Tuning a nanobody against a bacterial PD(D/E)XK endonuclease domain

The target, a bacterial protein containing a PD(D/E)XK endonuclease domain: MHSLNKGKMGELAVQKSLIEQGYNIYAPVVDSDQVDLVVELTSGTMKRVQIKTVTELKRGTSIEVSLTKYKNTNRIDVVAVYFLPKNIIAYYPYDNSHALSLAITTGKNNQTKNRKWFYSYDRFPEFS

The starting binder, a nanobody: EVQLVESGGGLVQPGGSLRLSCAASGRTSSLAFIGWFRQAPGQEREFVALILLYTGITDYSDSAKGRFTISRDNAKNTVYLQMNSLKPEDTGVYFCAAEDSASTGDFYWGQGTQVTVSS

Modelled complex:
């Protein structure tokens, strides 16, 4: 049962991380398929966050999430990806893509140069 | 702009130890990680270890786990790679690498320091 609540684990991990980063955060009163959390920037700007929990690597090398249902909706600003086995979070500024692939196991700089690397997205993005 | 300067490489016998240092300077507050890659002759650079600067979480390649330890001295913006139980296959040029948080660009790279493990 609790292994089936991995989405809730991701929500709690992301909330804790954002509080530790010093952000005010807000949860939706109405349960939405799109926005799991809102982050208030120091400027007062609000950013909408979708949280994805991932438990397994694709081909042993990358974290893959589908974002098709968010494409062209203008409903989210950041995808927070919680990778449960390592207890790490990536905060990806959403770029209207239908999928996100973040490399996590790499033995070569060519793989990191040609792919988005999970470790590059270690904290909530700056927006200006 | 960030500059990375490695030191501590050298010649060591199998089973020996070396401690590499990477001194980071410039706008280091924006960095997501500092890490180490290595390159043997005729091979591509391969990941060795990294430390996330915000959280302190570390990660290692399979070949480094259990033998190498990455750590940092926040007061000096310096990251260390302690390499124990060195093997001839660890021979290569070790590069310090870093990247700005949420960057899609290339890494910042140091000049490299040679590590040679031979009897």

Residues are numbered sequentially along each chain, without an antibody numbering scheme. Every structure and outcome here comes from computation, and none has been measured.

The site lies mostly near the target's C-terminus, where Trp117 sits in a loop, Tyr119 and Ser120 form part of a helix, and Tyr121, Asp122 and Arg123 follow in another loop. The nanobody meets it with all three binding loops, CDR1, CDR2 and CDR3, and with framework residues Phe37, Phe47 and Trp109. Each mutant is built on the best design so far, the current lead, and compared with it. Mutated positions always belong to the binder.

How does Phe33 to Gln, together with Phe107 to Leu, change binding to the target? It is predicted to erode binding severely, and the starting design remains the lead. Phe33 in CDR1 lies against the target's Trp117 and Tyr119, and Phe107 in CDR3 also meets Trp117. Without these two rings, the binder has no reliable placement. Lost aromatic packing is a likely cause, but this mutant cannot divide the blame.

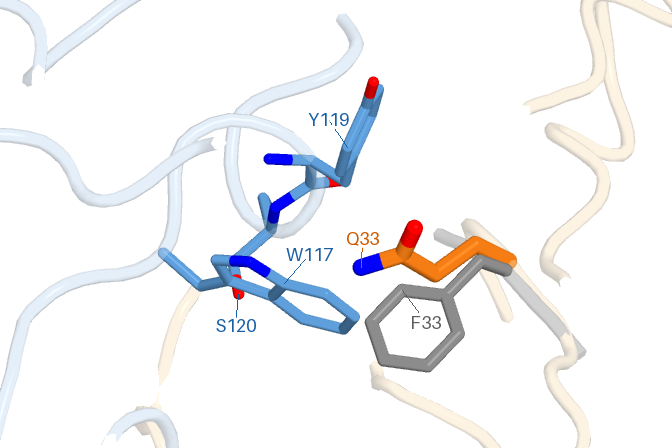
Phe33 to Gln, laid onto the earlier pose near Trp117, Tyr119 and Ser120, with the old side chain gray, the new one orange and target residues blue. In every panel, a dashed line is a polar contact in that particular model; a bond that most other predictions lack is treated as absent in the text.

What does Ala32 to Thr do to complex formation? It is predicted to disfavor it strongly. Ala32 in CDR1 nestles against the target's Ser120 and Asp122, while the threonine mutant finds no convincing fit. A branched side chain may be too large for a space that suits a methyl group.

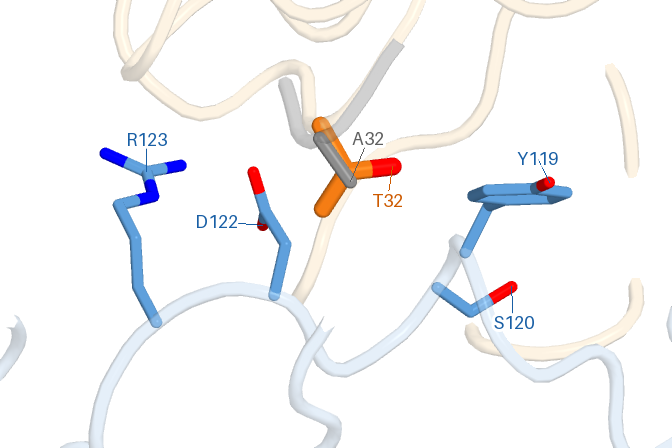
Ala32 to Thr, beside the target's Tyr119, Ser120, Asp122 and Arg123.

Is binding gained or reduced with Leu52 to Ala? Gained, by prediction, and this mutant becomes the current lead. Leu52 in CDR2 rests on the target's Tyr119, whereas alanine makes no lasting contact. Elsewhere, binder Phe37 now reaches target Thr112, and binder Thr104 packs against Lys116 and hydrogen bonds to Tyr121. Trimming the leucine may let the whole nanobody settle more closely.

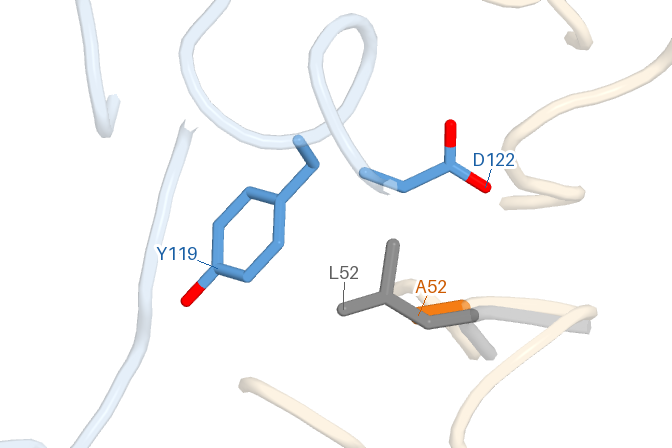
Leu52 to Ala, beside the target's Tyr119 and Asp122.

Does Ser103 to Trp make the binder less effective? Yes, far less in the prediction, so it is dropped. Ser103 in CDR3 only grazes the target's Ser120 and Tyr121, yet tryptophan leaves the complex without a dependable arrangement. So little contact is at stake that the large, rigid ring itself is the suspect, perhaps crowding the target or distorting the loop.

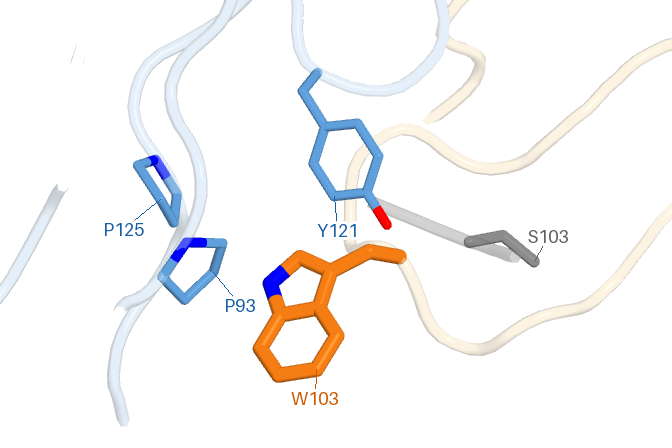
Ser103 to Trp, near the target's Pro93, Tyr121 and Pro125.

In which direction does Phe33 to Asp push predicted binding? Steeply downward. The ring that covers the target's Trp117 and Tyr119 gives way to a short, charged group, and no trustworthy pose emerges. Both polar replacements tried here fit the idea that this aromatic patch needs a nonpolar partner, though only aspartate is tested alone.

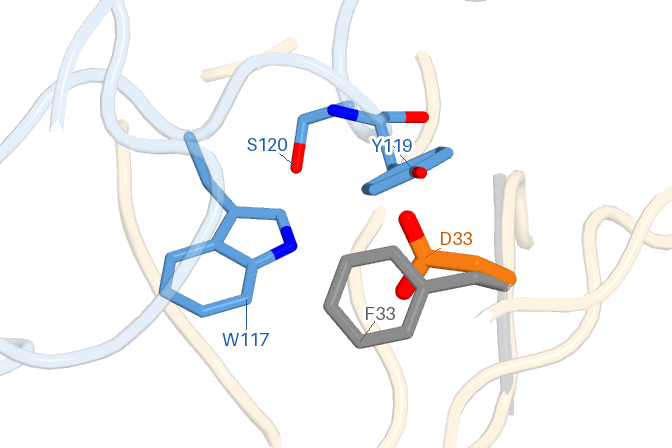
Phe33 to Asp, laid onto the earlier pose near the target's Trp117, Tyr119 and Ser120.

How does Ser101 to Thr change binding? It is expected to erode it badly. Ser101 in CDR3 hydrogen bonds to the target's Asp122. Threonine keeps a hydroxyl, yet the mutant cannot be placed with confidence. Its extra methyl may crowd the site or turn the hydroxyl away from its partner.

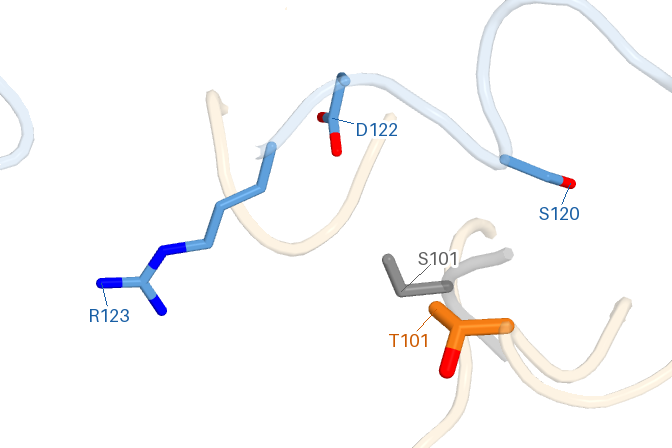
Ser101 to Thr, beside the target's Ser120, Asp122 and Arg123.

What does Thr104 to Asn mean for complex formation? It is predicted to be heavily disfavored. In the current lead, this CDR3 threonine lies along the target's Asn114, Arg115 and Lys116 and hydrogen bonds to Tyr121. With asparagine, the docking becomes uncertain. An amide can also hydrogen bond, but probably cannot reproduce threonine's compact pairing of hydroxyl and methyl.

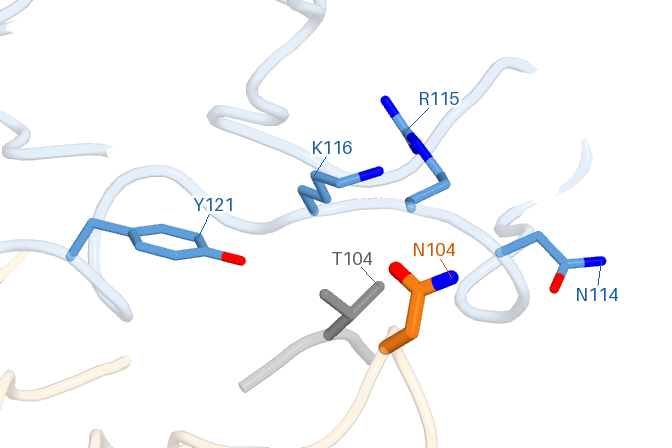
Thr104 to Asn, among the target's Asn114, Arg115, Lys116 and Tyr121.

Is binding gained or reduced with Phe107 to Tyr? Reduced, and greatly, according to the prediction. Phe107 now sits against both Thr112 and Trp117 of the target, and adding a single hydroxyl leaves no credible pose. The fit may be too exact for a longer ring with a polar tip.

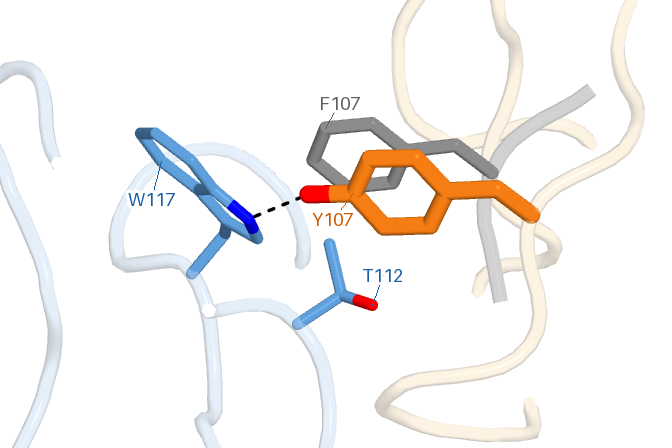
Phe107 to Tyr, beside the target's Thr112 and Trp117.

Does Tyr54 to Leu make the binder less effective? Yes, it is predicted to be much less effective. Tyr54 in CDR2 leans on the target's Gln21 and Arg123, while the leucine mutant has no settled position. Flat aromatic rings pair well with amide and guanidinium groups, and leucine presumably lacks the face and reach to substitute.

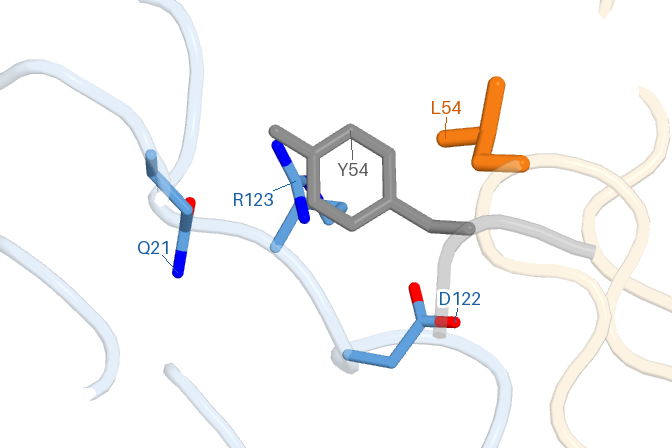
Tyr54 to Leu, near the target's Gln21, Asp122 and Arg123.

Which way does Phe107 to Leu, this time alone, push binding? Far downward in the prediction. Leucine is still hydrophobic, but where phenylalanine meets the target's Thr112 and Trp117, it supports no reliable complex. Taken with the tyrosine result, this suggests a need for phenylalanine's particular shape. It also shows that, on this lead, one half of the earlier double mutation is damaging enough by itself.

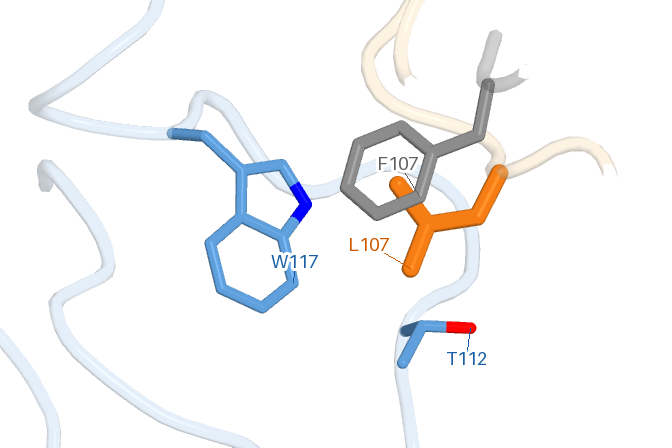
Phe107 to Leu, beside the target's Thr112 and Trp117.

How does Ser101 to Asp change binding? It erodes predicted binding sharply. Serine's hydrogen bond partner is the target's Asp122, so the mutation would bring two negative charges together, and the pose becomes doubtful. Since neutral threonine also fares badly, charge is unlikely to be the whole story. The position seems to need a very small hydrogen bond donor.

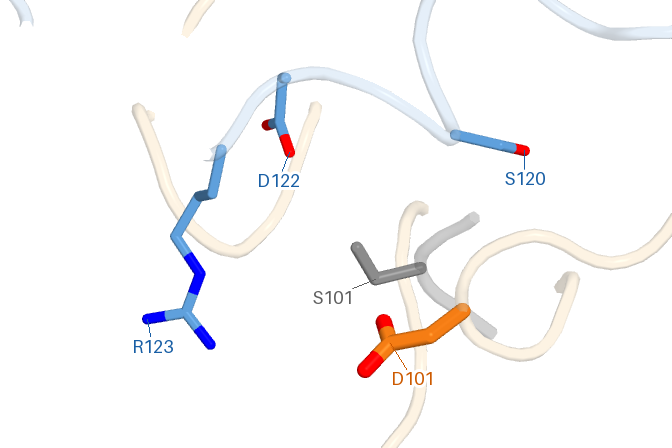
Ser101 to Asp, beside the target's Ser120, Asp122 and Arg123.

What does Gly105 to Pro do to complex formation? It is predicted to hinder it greatly, so the lead still carries only Leu52 to Ala. Gly105 in CDR3 forms a backbone-to-backbone hydrogen bond with the target's Arg115, and the proline mutant yields no clear binding mode. Proline has no backbone NH and cannot adopt many of glycine's conformations, and either limitation could spoil that pairing.

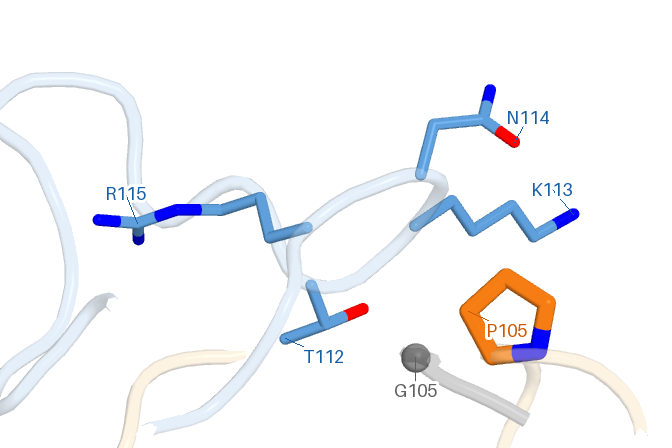
Gly105 to Pro, alongside the target's Thr112, Lys113, Asn114 and Arg115.

Is binding gained or reduced with Glu99 to Asn plus Asp100 to Lys? Predicted binding is gained, and both CDR3 mutations join the current lead. Asn99 keeps glutamate's hydrogen bond to the target's Ser120, though with less packing, and Lys100 only brushes Ser120, as aspartate does. Framework Phe47 gains a backbone hydrogen bond to target Thr106. Making the loop less negative may help near the target's Asp122, but the local contacts do not explain the gain, and neither mutation can be credited alone.

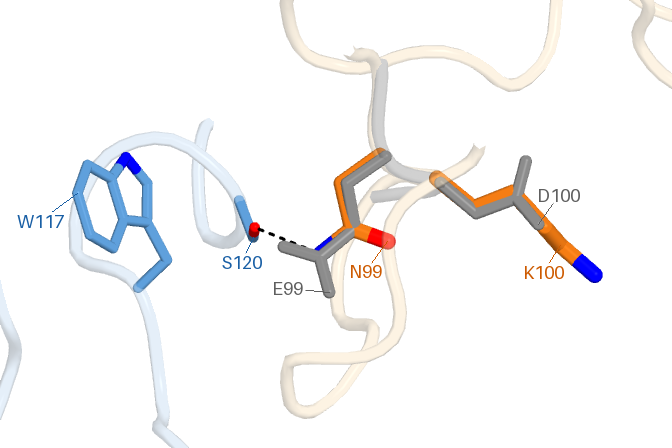
Glu99 to Asn and Asp100 to Lys, near the target's Trp117 and Ser120.

Does Ser103 to Gln make the binder less effective? No, it is predicted to be about equally effective, and the lead keeps its serine. Both side chains only skim the target's Ser120 and Tyr121. A flexible polar chain can presumably turn toward solvent where the bulky tryptophan cannot be accommodated, although the two are tested on different leads.

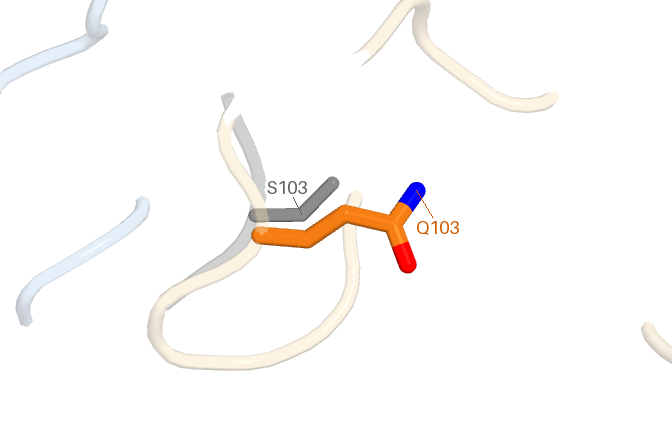
Ser103 to Gln, with no target residue close enough to be drawn.

In which direction does Ala102 to Gln push binding? Upward, by prediction, making this the current lead. Ala102 in CDR3 has a backbone-to-backbone hydrogen bond with the target's Ser120 and packs against Tyr121. Glutamine preserves both, reaches Pro125, and hydrogen bonds to the backbone of Tyr91 and Arg123. Its length and terminal amide appear to find polar partners that a methyl cannot use.

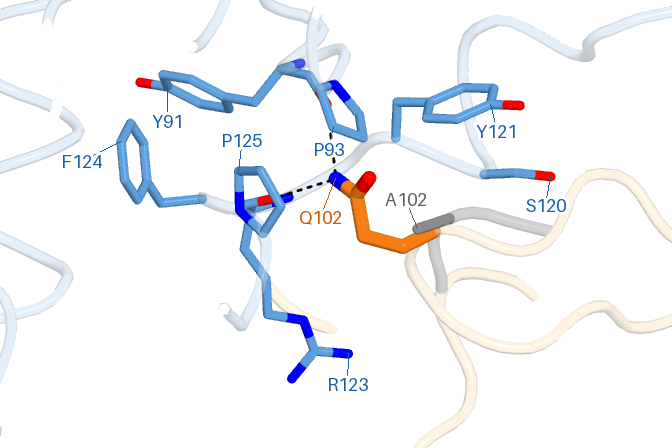
Ala102 to Gln, among the target's Tyr91, Ser120, Tyr121, Arg123 and Pro125.

How does Asp59 to Gly change binding? It is predicted to erode it severely, and it is not kept. Asp59 in CDR2 forms a salt bridge with the target's Lys86 and a hydrogen bond to Tyr119, packing against both. Glycine retains only a faint touch on Tyr119. The binder picks up packing at Leu50, Thr55 and Ile57, but Leu31 and Asn99 lose their hydrogen bonds to target Arg123 and Ser120, and Ala32 leaves Asp122. The aspartate seems to hold the wider interface in register.

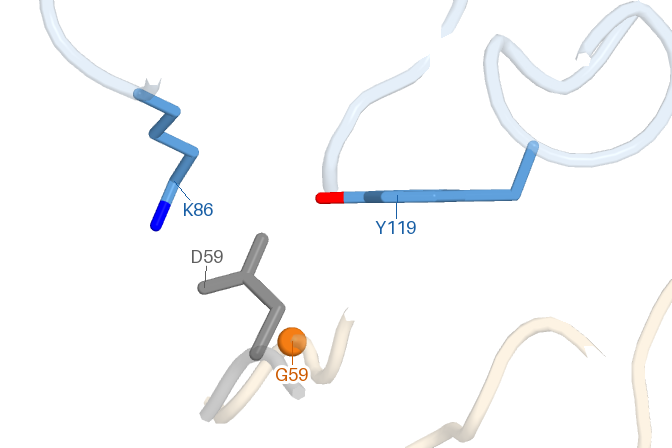
Asp59 to Gly, beside the target's Lys86 and Tyr119.

The best design overall combines Leu52 to Ala, Glu99 to Asn, Asp100 to Lys and Ala102 to Gln. It has a confidently modeled interface and is predicted to bind far better than the start.

Its sequence: EVQLVESGGGLVQPGGSLRLSCAASGRTSSLAFIGWFRQAPGQEREFVALIALYTGITDYSDSAKGRFTISRDNAKNTVYLQMNSLKPEDTGVYFCAANKSQSTGDFYWGQGTQVTVSS

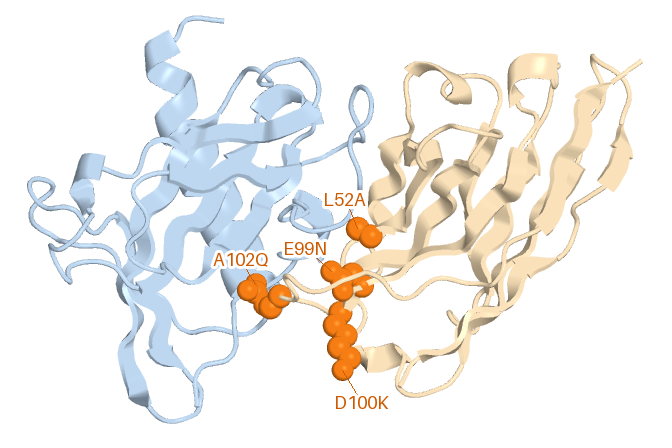
The final complex, with the target pale blue, the binder pale orange and the side chains that differ from the start as orange spheres.

So what does this target want from a binder? The predictions favor aromatic cover: Phe33 on the target's Tyr119, Phe107 on its Thr112 and Trp117, and Tyr54 against its Gln21 and Arg123. Framework Phe37, Phe47 and Trp109 add contacts, but are never varied. The predictions also favor well-placed polar groups, with Asp59 facing target Lys86 and Tyr119, Ser101 facing Asp122, and Gln102 reaching the backbone of Tyr91 and Arg123. Asn99 and Lys100 are supported only as a pair. Small residues suit binder positions 32 and 52, threonine suits 104, glycine suits 105, and 103 accepts serine or glutamine.

The same predictions argue against polar replacements for Phe33, leucine at 54, removal of the Asp59 side chain, acid at 101, tryptophan at 103 and proline at 105. Even modest swaps, such as threonine at 32 or 101, asparagine at 104, and tyrosine or leucine at 107, are heavily disfavored, which suggests that this site demands the exact shape of a side chain as well as its chemistry.